User: An aspartate sits among threonines and alanines on the strands of my target, a lipocalin-like domain-containing protein from Flavihumifacter's namesake genus, Flavihumibacter. What would suit that surface?

Target sequence: MKKLFWLTITICFLGSCKKAIEKKKEDIVLDAMTNGQWYVHSFREGSKDITGDFAPYSFQFYRDGRVSALSEGSEDKGTWAADVDARTITSDFPNAADPVRKLNAAWKITDNSWDYVKAETTVQGIKNLLHLKKK

Starting nanobody: QVQLQESGGGLVQAGGSLRLSCVASGRNVSILTAVWFRQAPGKERKFVAAIIGSRTNYAESVKGRFTISRDNAKNTVHLQMNSLKPEDTAVYYCHSLISGTNLAYWGKGTQVTVSS

Predicted complex (target, then binder):
């Protein structure tokens, strides 16, 4: 009976299962981020709350890695990527002024759902806390 | 102190190739993202190509001709430019987010000149 060899062959495909799970996680993140627009619900720069500076902005993420910071009559173009294993979202708006420029970082995701993301980064010893929500 | 330095620019005939490099230097730093921009005289700086993680993106005008890649061992990002055209003439800038500082930096630029 070759049932044990069949089970062994099934076990040998476990690497393929990990790869499929990884791809599914990436697709879920892409779906969540690109569905609708986002706004900054809160931004703390160390002890300073600068959330109000972001009030004019909304953010549209695209599956091809583009992101737009939209304000009345203007657009700051940037790039973004998620790293599922590292639990980070990296964004970079190379030509943006503050406040959008303050989003140029690798953001470690601390909590998230379909309609919100909480993240943190440290810049020169100052911890920044970001809370994005869907509009 | 963190610095980005571009290299590999120069004069080349139309149809030729160049390979640009962007090297990050500093203590305990590595490139997280890299974006190439180019600026022709009197023009605004325009997006060329980006690499973030495993993802690459290209401006439509360079798709199929330019390839961005990363060499993590050398802390270097490359832009391979093939089938160069006179309209590719510009100063090329590297813009990179650096892990050691979590800040983005610009290089000083490298000139690419494509003669017809």
């Amino acid at each position: 009976m070759k049932k044990l060899f069949w089970l062994t062959i099934t076990i040998c495909f476990l690497g393929s299962c990990k790869k499929a799970i990884e791809k599914k996680k990436e697709d879920i993140v892409l779906d969540a981020m690109t569905n609708g627009q986002w706004y900054v619900h809160s931004f703390r720069e160390g002890s300073k709350d600068i959330t109000g500076d972001f009030a004019p902005y909304s953010f549209q993420f695209y599956r091809d890695g583009r992101v737009s910071a939209l304000s009345e009559g203007s657009e700051d173009k940037g790039t973004w990527a998620a790293d599922v294993d590292a639990r980070t979202i990296t964004s970079d708006f190379p030509n943006a002024a503050d406040p959008v420029r303050k989003l140029n970082a690798a953001w470690k995701i601390t909590d998230n759902s379909w309609d919100y993301v909480k993240a943190e980064t440290t810049v020169q010893g100052i911890k920044n806390l970001l809370h994005l929500k869907k509009k | 102190q963190v610095q980005l330095q571009e290299s590999g620019g120069g004069l080349v005939q139309a149809g030729g190739s160049l390979r640009l490099s962007c090297v990050a230097s500093g203590r305990n730093v590595s490139i997280l993202t890299a974006v190439w921009f180019r600026q022709a005289p009197g023009k605004e700086r325009k997006f060329v190509a980006a690499i973030i993680g495993s993802r690459t993106n290209y401006a439509e005008s360079v798709k199929g001709r330019f390839t961005i890649s990363r060499d993590n061992a050398k802390n270097t990002v490359h832009l391979q430019m093939n089938s160069l055209k006179p309209e590719d003439t510009a100063v090329y800038y590297c813009h990179s987010l650096i892990s050691g500082t979590n800040l983005a930096y610009w290089g000083k630029g490298t000139q690419v000149t494509v003669s017809s």

Expert: The starting binder has no reliable pose there. All structures and binding changes here are computed, not measured. Numbering runs sequentially along each chain, without an antibody scheme.

User: The first round substitutes V to Y at position 35, in the binder's CDR1. What happens?

Expert: The valine has no contacts that can be assigned. The variant is predicted to bind far better and becomes the baseline. Tyrosine hydrogen-bonds to the backbone of target T79 and D92 and to the T79 side chain, while resting against T79 and P94. A ring tipped with a hydroxyl probably supplies both reach and a polar anchor.

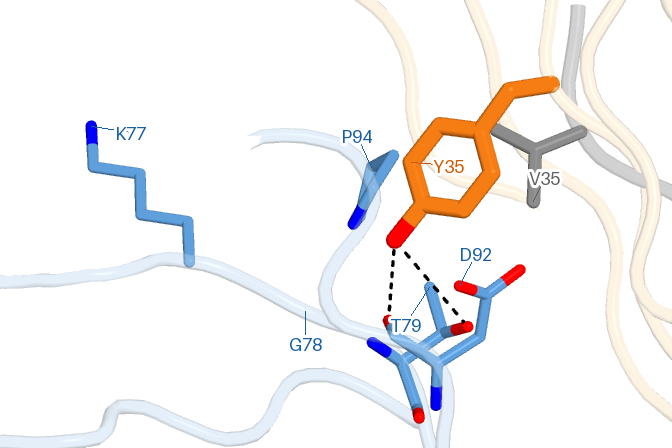
V to Y at position 35, with the old side chain gray, the new one orange, and target K77, G78, T79, D92 and P94 blue. Dashes in these pictures mark polar contacts in a single prediction; a bond that most other predictions lack is treated as absent in the text.

User: What about L to G at position 32, also in CDR1?

Expert: Leucine lies against target T90. The substitution is expected to hurt greatly, and no dependable pose remains. Glycine removes a hydrophobic contact and may also loosen the loop.

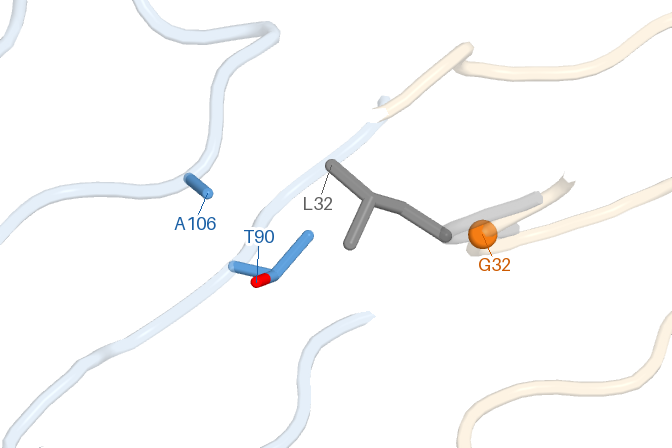
L to G at position 32, overlaid on the earlier pose beside target T90 and A106.

User: And T to S at position 33 with T to D at position 101?

Expert: Binder T33 touches and hydrogen-bonds to target D92, the aspartate you mention, while T101 in CDR3 grazes target V123 and Q124. The modelled interface improves, and both substitutions join the baseline. Serine keeps the hydrogen bond, the new aspartate stays peripheral, and binder H95 loses its contacts with target D92. These contacts neither explain the gain nor single out either substitution.

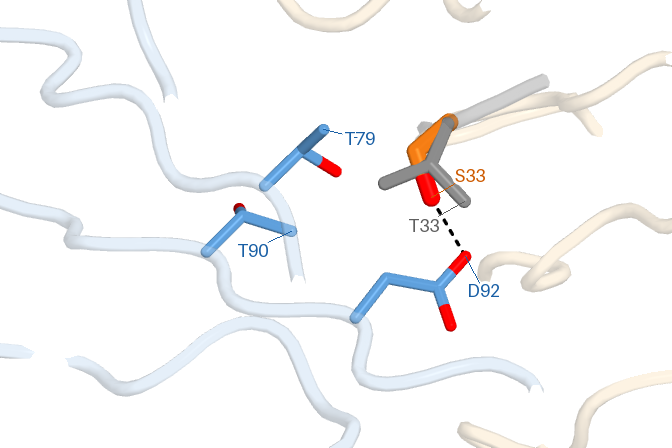
T to S at position 33, near target T79, T90 and D92.

User: What does Y to V at position 35 do on this baseline?

Expert: Tyrosine bonds to target T79 and D92 and leans on P94. The reversion is predicted to bind far worse. Valine reaches only P94, and binder L32, R55 and L97 each lose packing, suggesting that tyrosine steadies the wider interface.

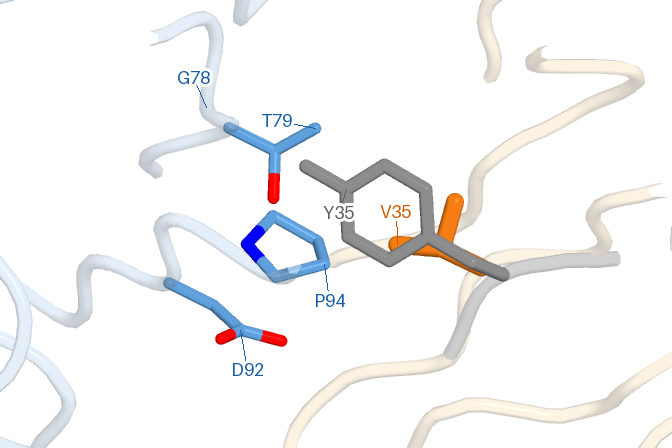
Y to V at position 35, near target T79, D92 and P94.

User: How about Y to H at position 35 with L to I at position 97?

Expert: Tyrosine holds target T79, D92 and P94, and the CDR3 leucine meets target D92, N104 and A105. The modelled interface deteriorates sharply. Histidine retains the packing and the T79 side-chain bond but loses the backbone bonds. Isoleucine adds target T90, while binder L32 and N102 lose packing. The missing backbone bonds are a plausible cause, though the two substitutions cannot be separated.

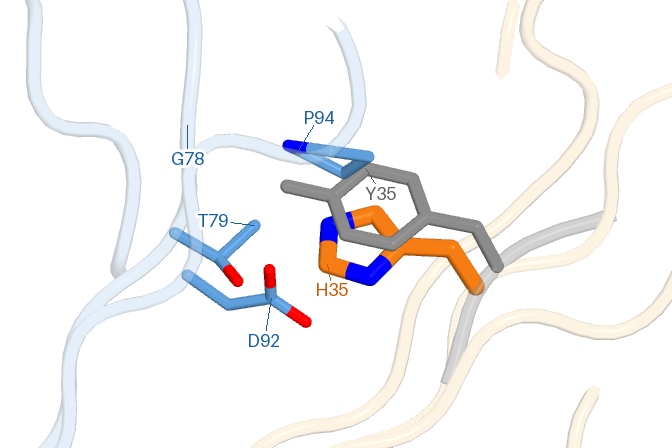
Y to H at position 35, near target T79, D92 and P94.

User: And R to P at position 55, in CDR2?

Expert: Arginine forms a salt bridge with target E26, bonds to the R63 backbone and touches D64 and G65. Proline is expected to hurt. Of those contacts it keeps only G65, probably because it lacks both reach and a hydrogen-bond donor.

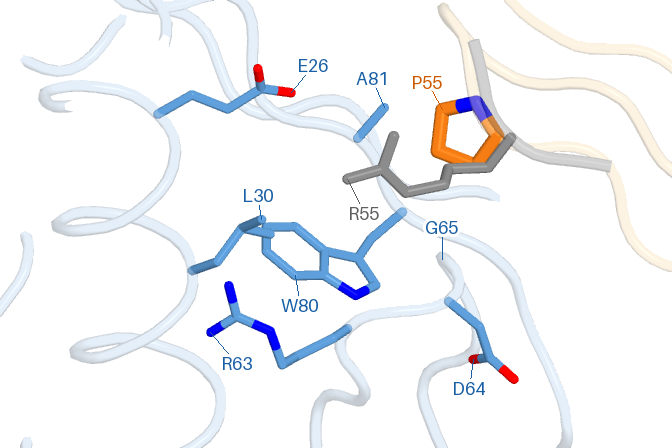
R to P at position 55, near target E26, R63, D64 and G65.

User: What comes of I to N at position 52, in the same loop?

Expert: Isoleucine sits against target T79, W80, A81 and T90. The variant is predicted to bind better and becomes the baseline. Asparagine still touches T79, W80 and A81, and adds hydrogen bonds to the T79 and T90 backbone and the T79 side chain. Satisfying these polar strand groups seems to outweigh the packing on T90 that both this position and binder L32 give up.

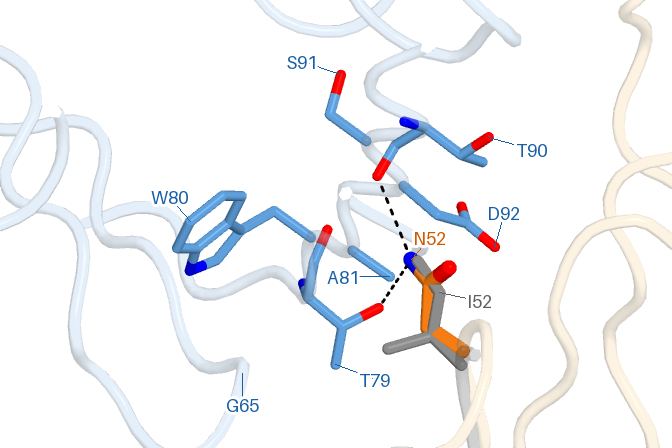
I to N at position 52, near target T79, W80, A81 and T90.

User: What about Y to D at position 35?

Expert: Tyrosine links target T79 and D92 and covers P94. The modelled interface deteriorates. Aspartate keeps the P94 contact but loses the hydrogen bonds and brings a negative charge near D92. Lost anchoring is the likely cause, perhaps with some repulsion.

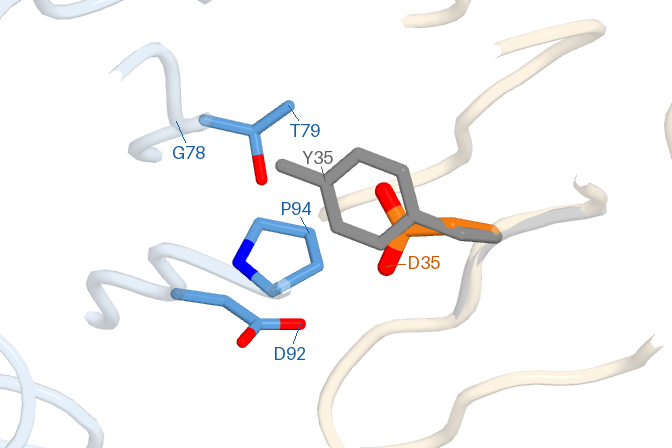
Y to D at position 35, near target T79, D92 and P94.

User: This round pairs D to W at position 101 with L to F at position 103. How does it fare?

Expert: Binder D101 skims target T122, V123 and Q124, and binder L103 rests on Q124. The pair is predicted to bind worse. Both new rings lie against Q124, so the contacts offer no clear explanation.

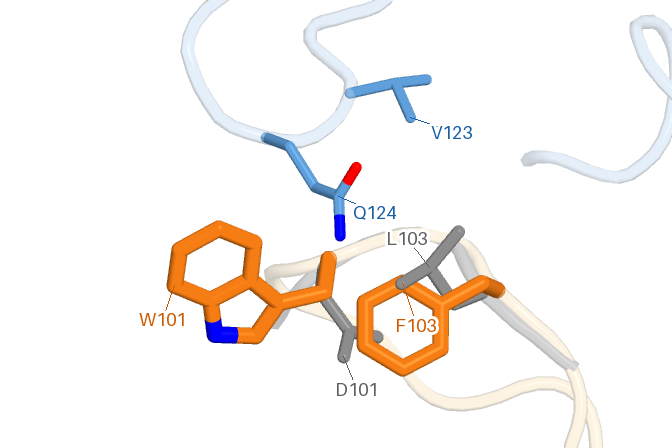
D to W at position 101 and L to F at position 103, near target V123 and Q124.

User: And D to N at position 101?

Expert: Aspartate only brushes target T122, V123 and Q124. Predicted binding is about the same, so the baseline stays. Asparagine is equally peripheral, suggesting that the charge matters little here, although binder R55 loses its contacts with target R63 and D64.

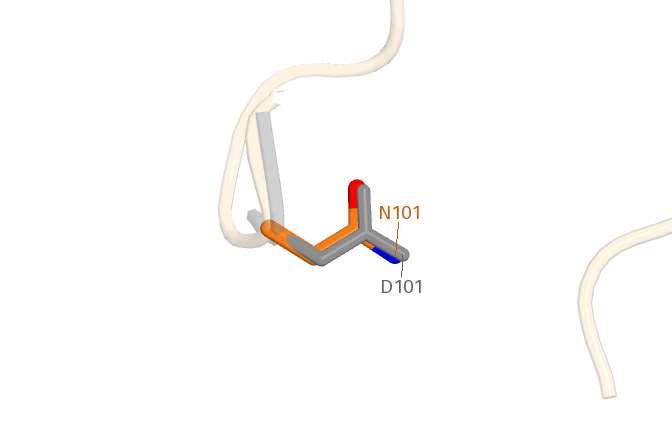
D to N at position 101, with no target residue close enough to draw.

User: What about L to V at position 97 with N to W at position 102?

Expert: Leucine contacts target D92, N104 and A105. Asparagine touches target A105 and hydrogen-bonds to T121 and the backbone of A106 and T122. The pair is expected to hurt severely, leaving no trustworthy pose. Tryptophan probably cannot reproduce the amide's bonds, but the shorter valine may contribute too.

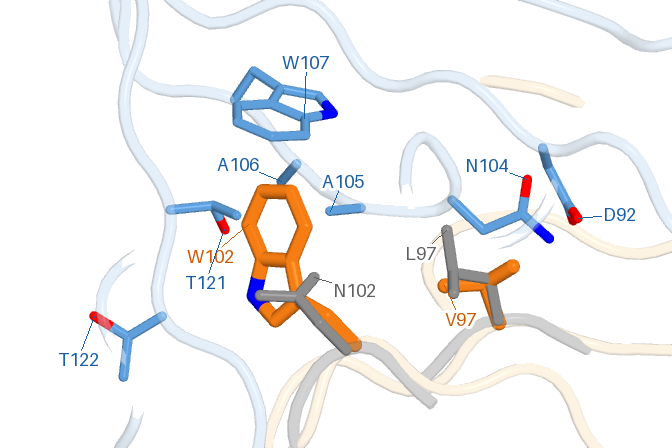
L to V at position 97 and N to W at position 102, overlaid on the earlier pose near target D92, A105, A106 and T121.

User: And T to Y at position 56, in CDR2?

Expert: Threonine hardly reaches target D64. The modelled interface is essentially unchanged, and the baseline keeps threonine. Tyrosine makes the same glancing contact, so its extra bulk apparently goes unused.

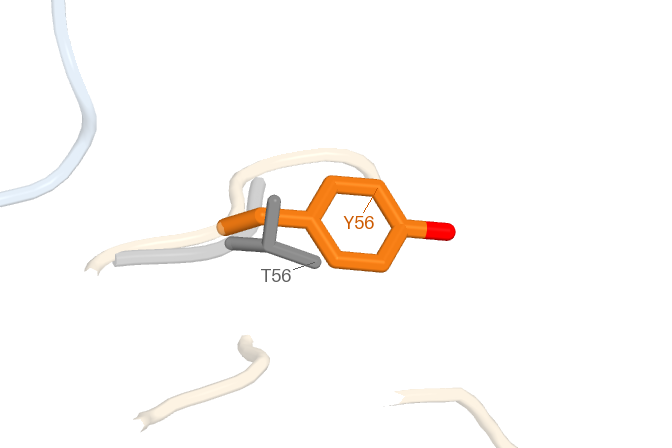
T to Y at position 56, with no target residue near enough to show.

User: What does N to V at position 102 do?

Expert: Asparagine bonds to target A106, T121 and T122. The variant is predicted to bind far worse and cannot be placed reliably. This isolates position 102: valine's side chain makes no hydrogen bonds, so CDR3 likely loses its hold on those strands.

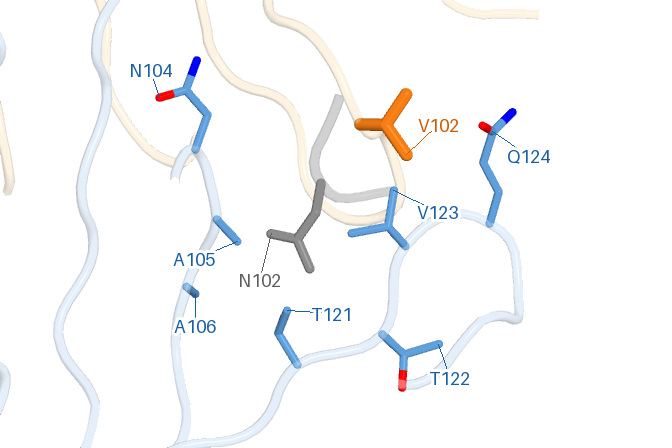
N to V at position 102, overlaid on the earlier pose near target A105, A106, T121 and T122.

User: How about Y to V at position 35 with L to Q at position 103?

Expert: Tyrosine engages target T79, D92 and P94, and leucine meets target Q124. The modelled interface deteriorates. Valine retains only P94, and glutamine just grazes target V123 and Q124. Given the earlier reversion, losing tyrosine could account for the decline.

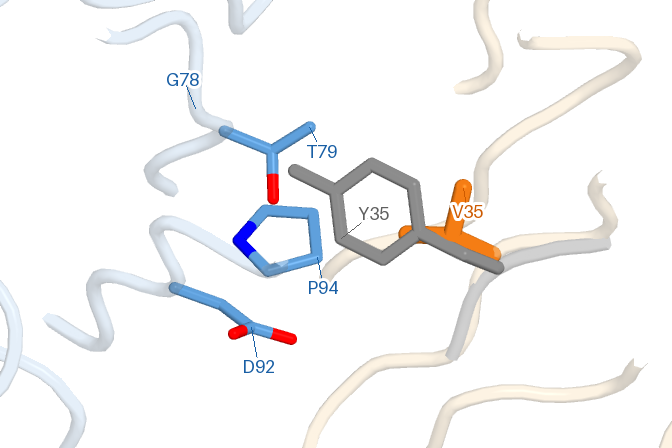
Y to V at position 35, beside target T79, D92 and P94.

User: And Y to I at position 35 with N to D at position 57?

Expert: Tyrosine bonds to target T79 and D92, and the CDR2 asparagine to the backbone of target D64. The pair is expected to hurt greatly. Isoleucine touches only target P94, while aspartate meets target R66 but loses the backbone bond and sits near the similarly charged D64. Binder N52 also loses its bond to the target T79 backbone. Both substitutions may contribute.

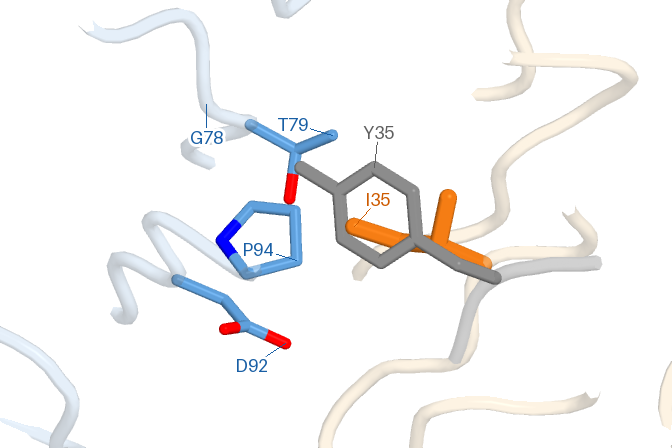
Y to I at position 35, near target T79, D92 and P94.

User: What about N to L at position 52?

Expert: Asparagine hydrogen-bonds to target T79 and T90. The variant is predicted to bind far worse. Leucine fits against target T79, W80, A81 and T90 without those bonds, much like the original isoleucine. Filling this space is apparently not enough.

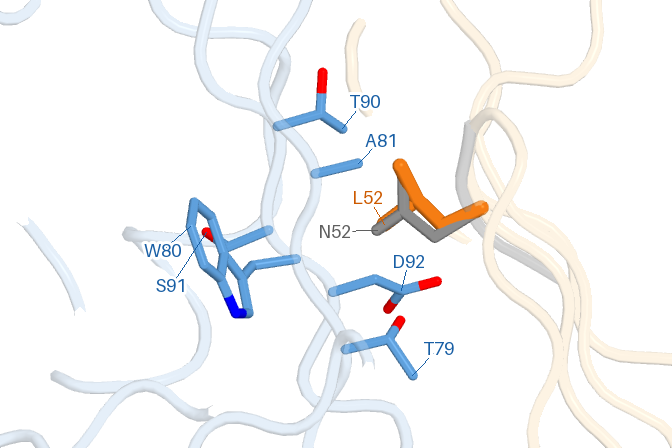
N to L at position 52, near target T79, W80, A81 and T90.

User: And Y to V at position 35 alone, now that the binder has N52?

Expert: Tyrosine still spans target T79, D92 and P94. The modelled interface deteriorates sharply. The pose shifts, valine finds no stable contact, and binder N52 loses its bond to the target T79 backbone. The asparagine seems to depend partly on tyrosine for its placement.

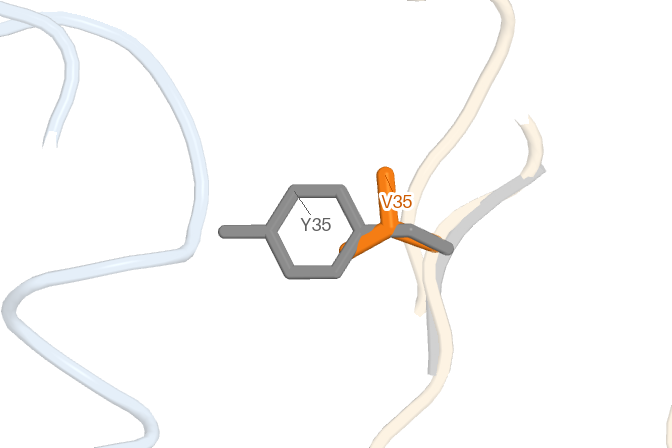
Y to V at position 35, with the old binder overlaid on the new pose and no target residue close enough to draw.

User: What does R to K at position 55 do?

Expert: In this baseline, arginine bonds to the backbone of target R63 and touches D64 and G65. Predicted binding holds about level, and arginine stays. Lysine makes the same contacts, so either long, positive side chain seems adequate.

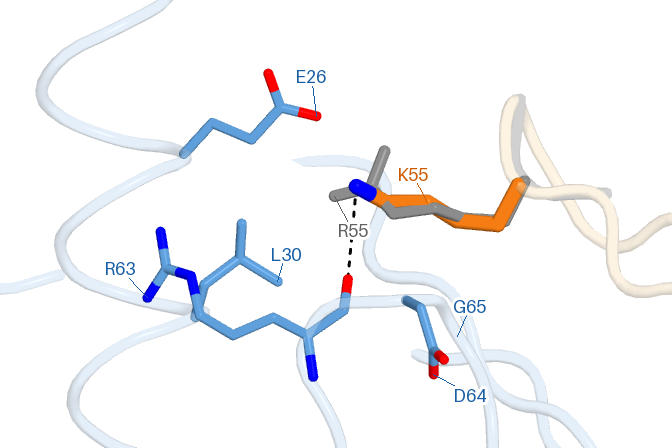
R to K at position 55, near target R63, D64 and G65.

User: Which design is best overall?

Expert: It carries T to S at position 33, V to Y at position 35, I to N at position 52 and T to D at position 101. It has a confidently modelled interface and is predicted to bind far better than the start.

Its sequence: QVQLQESGGGLVQAGGSLRLSCVASGRNVSILSAYWFRQAPGKERKFVAAINGSRTNYAESVKGRFTISRDNAKNTVHLQMNSLKPEDTAVYYCHSLISGDNLAYWGKGTQVTVSS

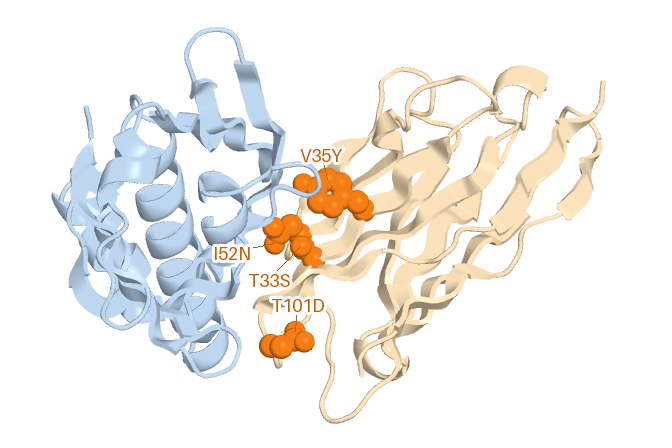
The whole final complex, with the target pale blue, the binder pale orange and side chains that differ from the start as orange spheres.

User: So what does this target want from a binder?

Expert: The predictions favor side chains that hydrogen-bond to the backbone of its strands. Binder Y35 does this at target T79 and D92, binder N52 at target T79 and T90, and binder N102 at target A106 and T122.

Around those anchors, they favor leucine at binder position 32 and arginine or lysine at 55. The best model also has binder S33 and L97 against target D92, binder N57 bonded to target D64, and framework F37 and W106 on target P94, though no round isolates their contributions. Binder position 56 tolerates tyrosine, and 101 tolerates asparagine.

The predictions argue against glycine at binder position 32, proline at 55 and paired aromatics at 101 and 103, and more tentatively against acidic side chains close to target D92 or D64. Above all, they disfavor trading the tyrosine or either anchoring asparagine for a side chain that can only pack.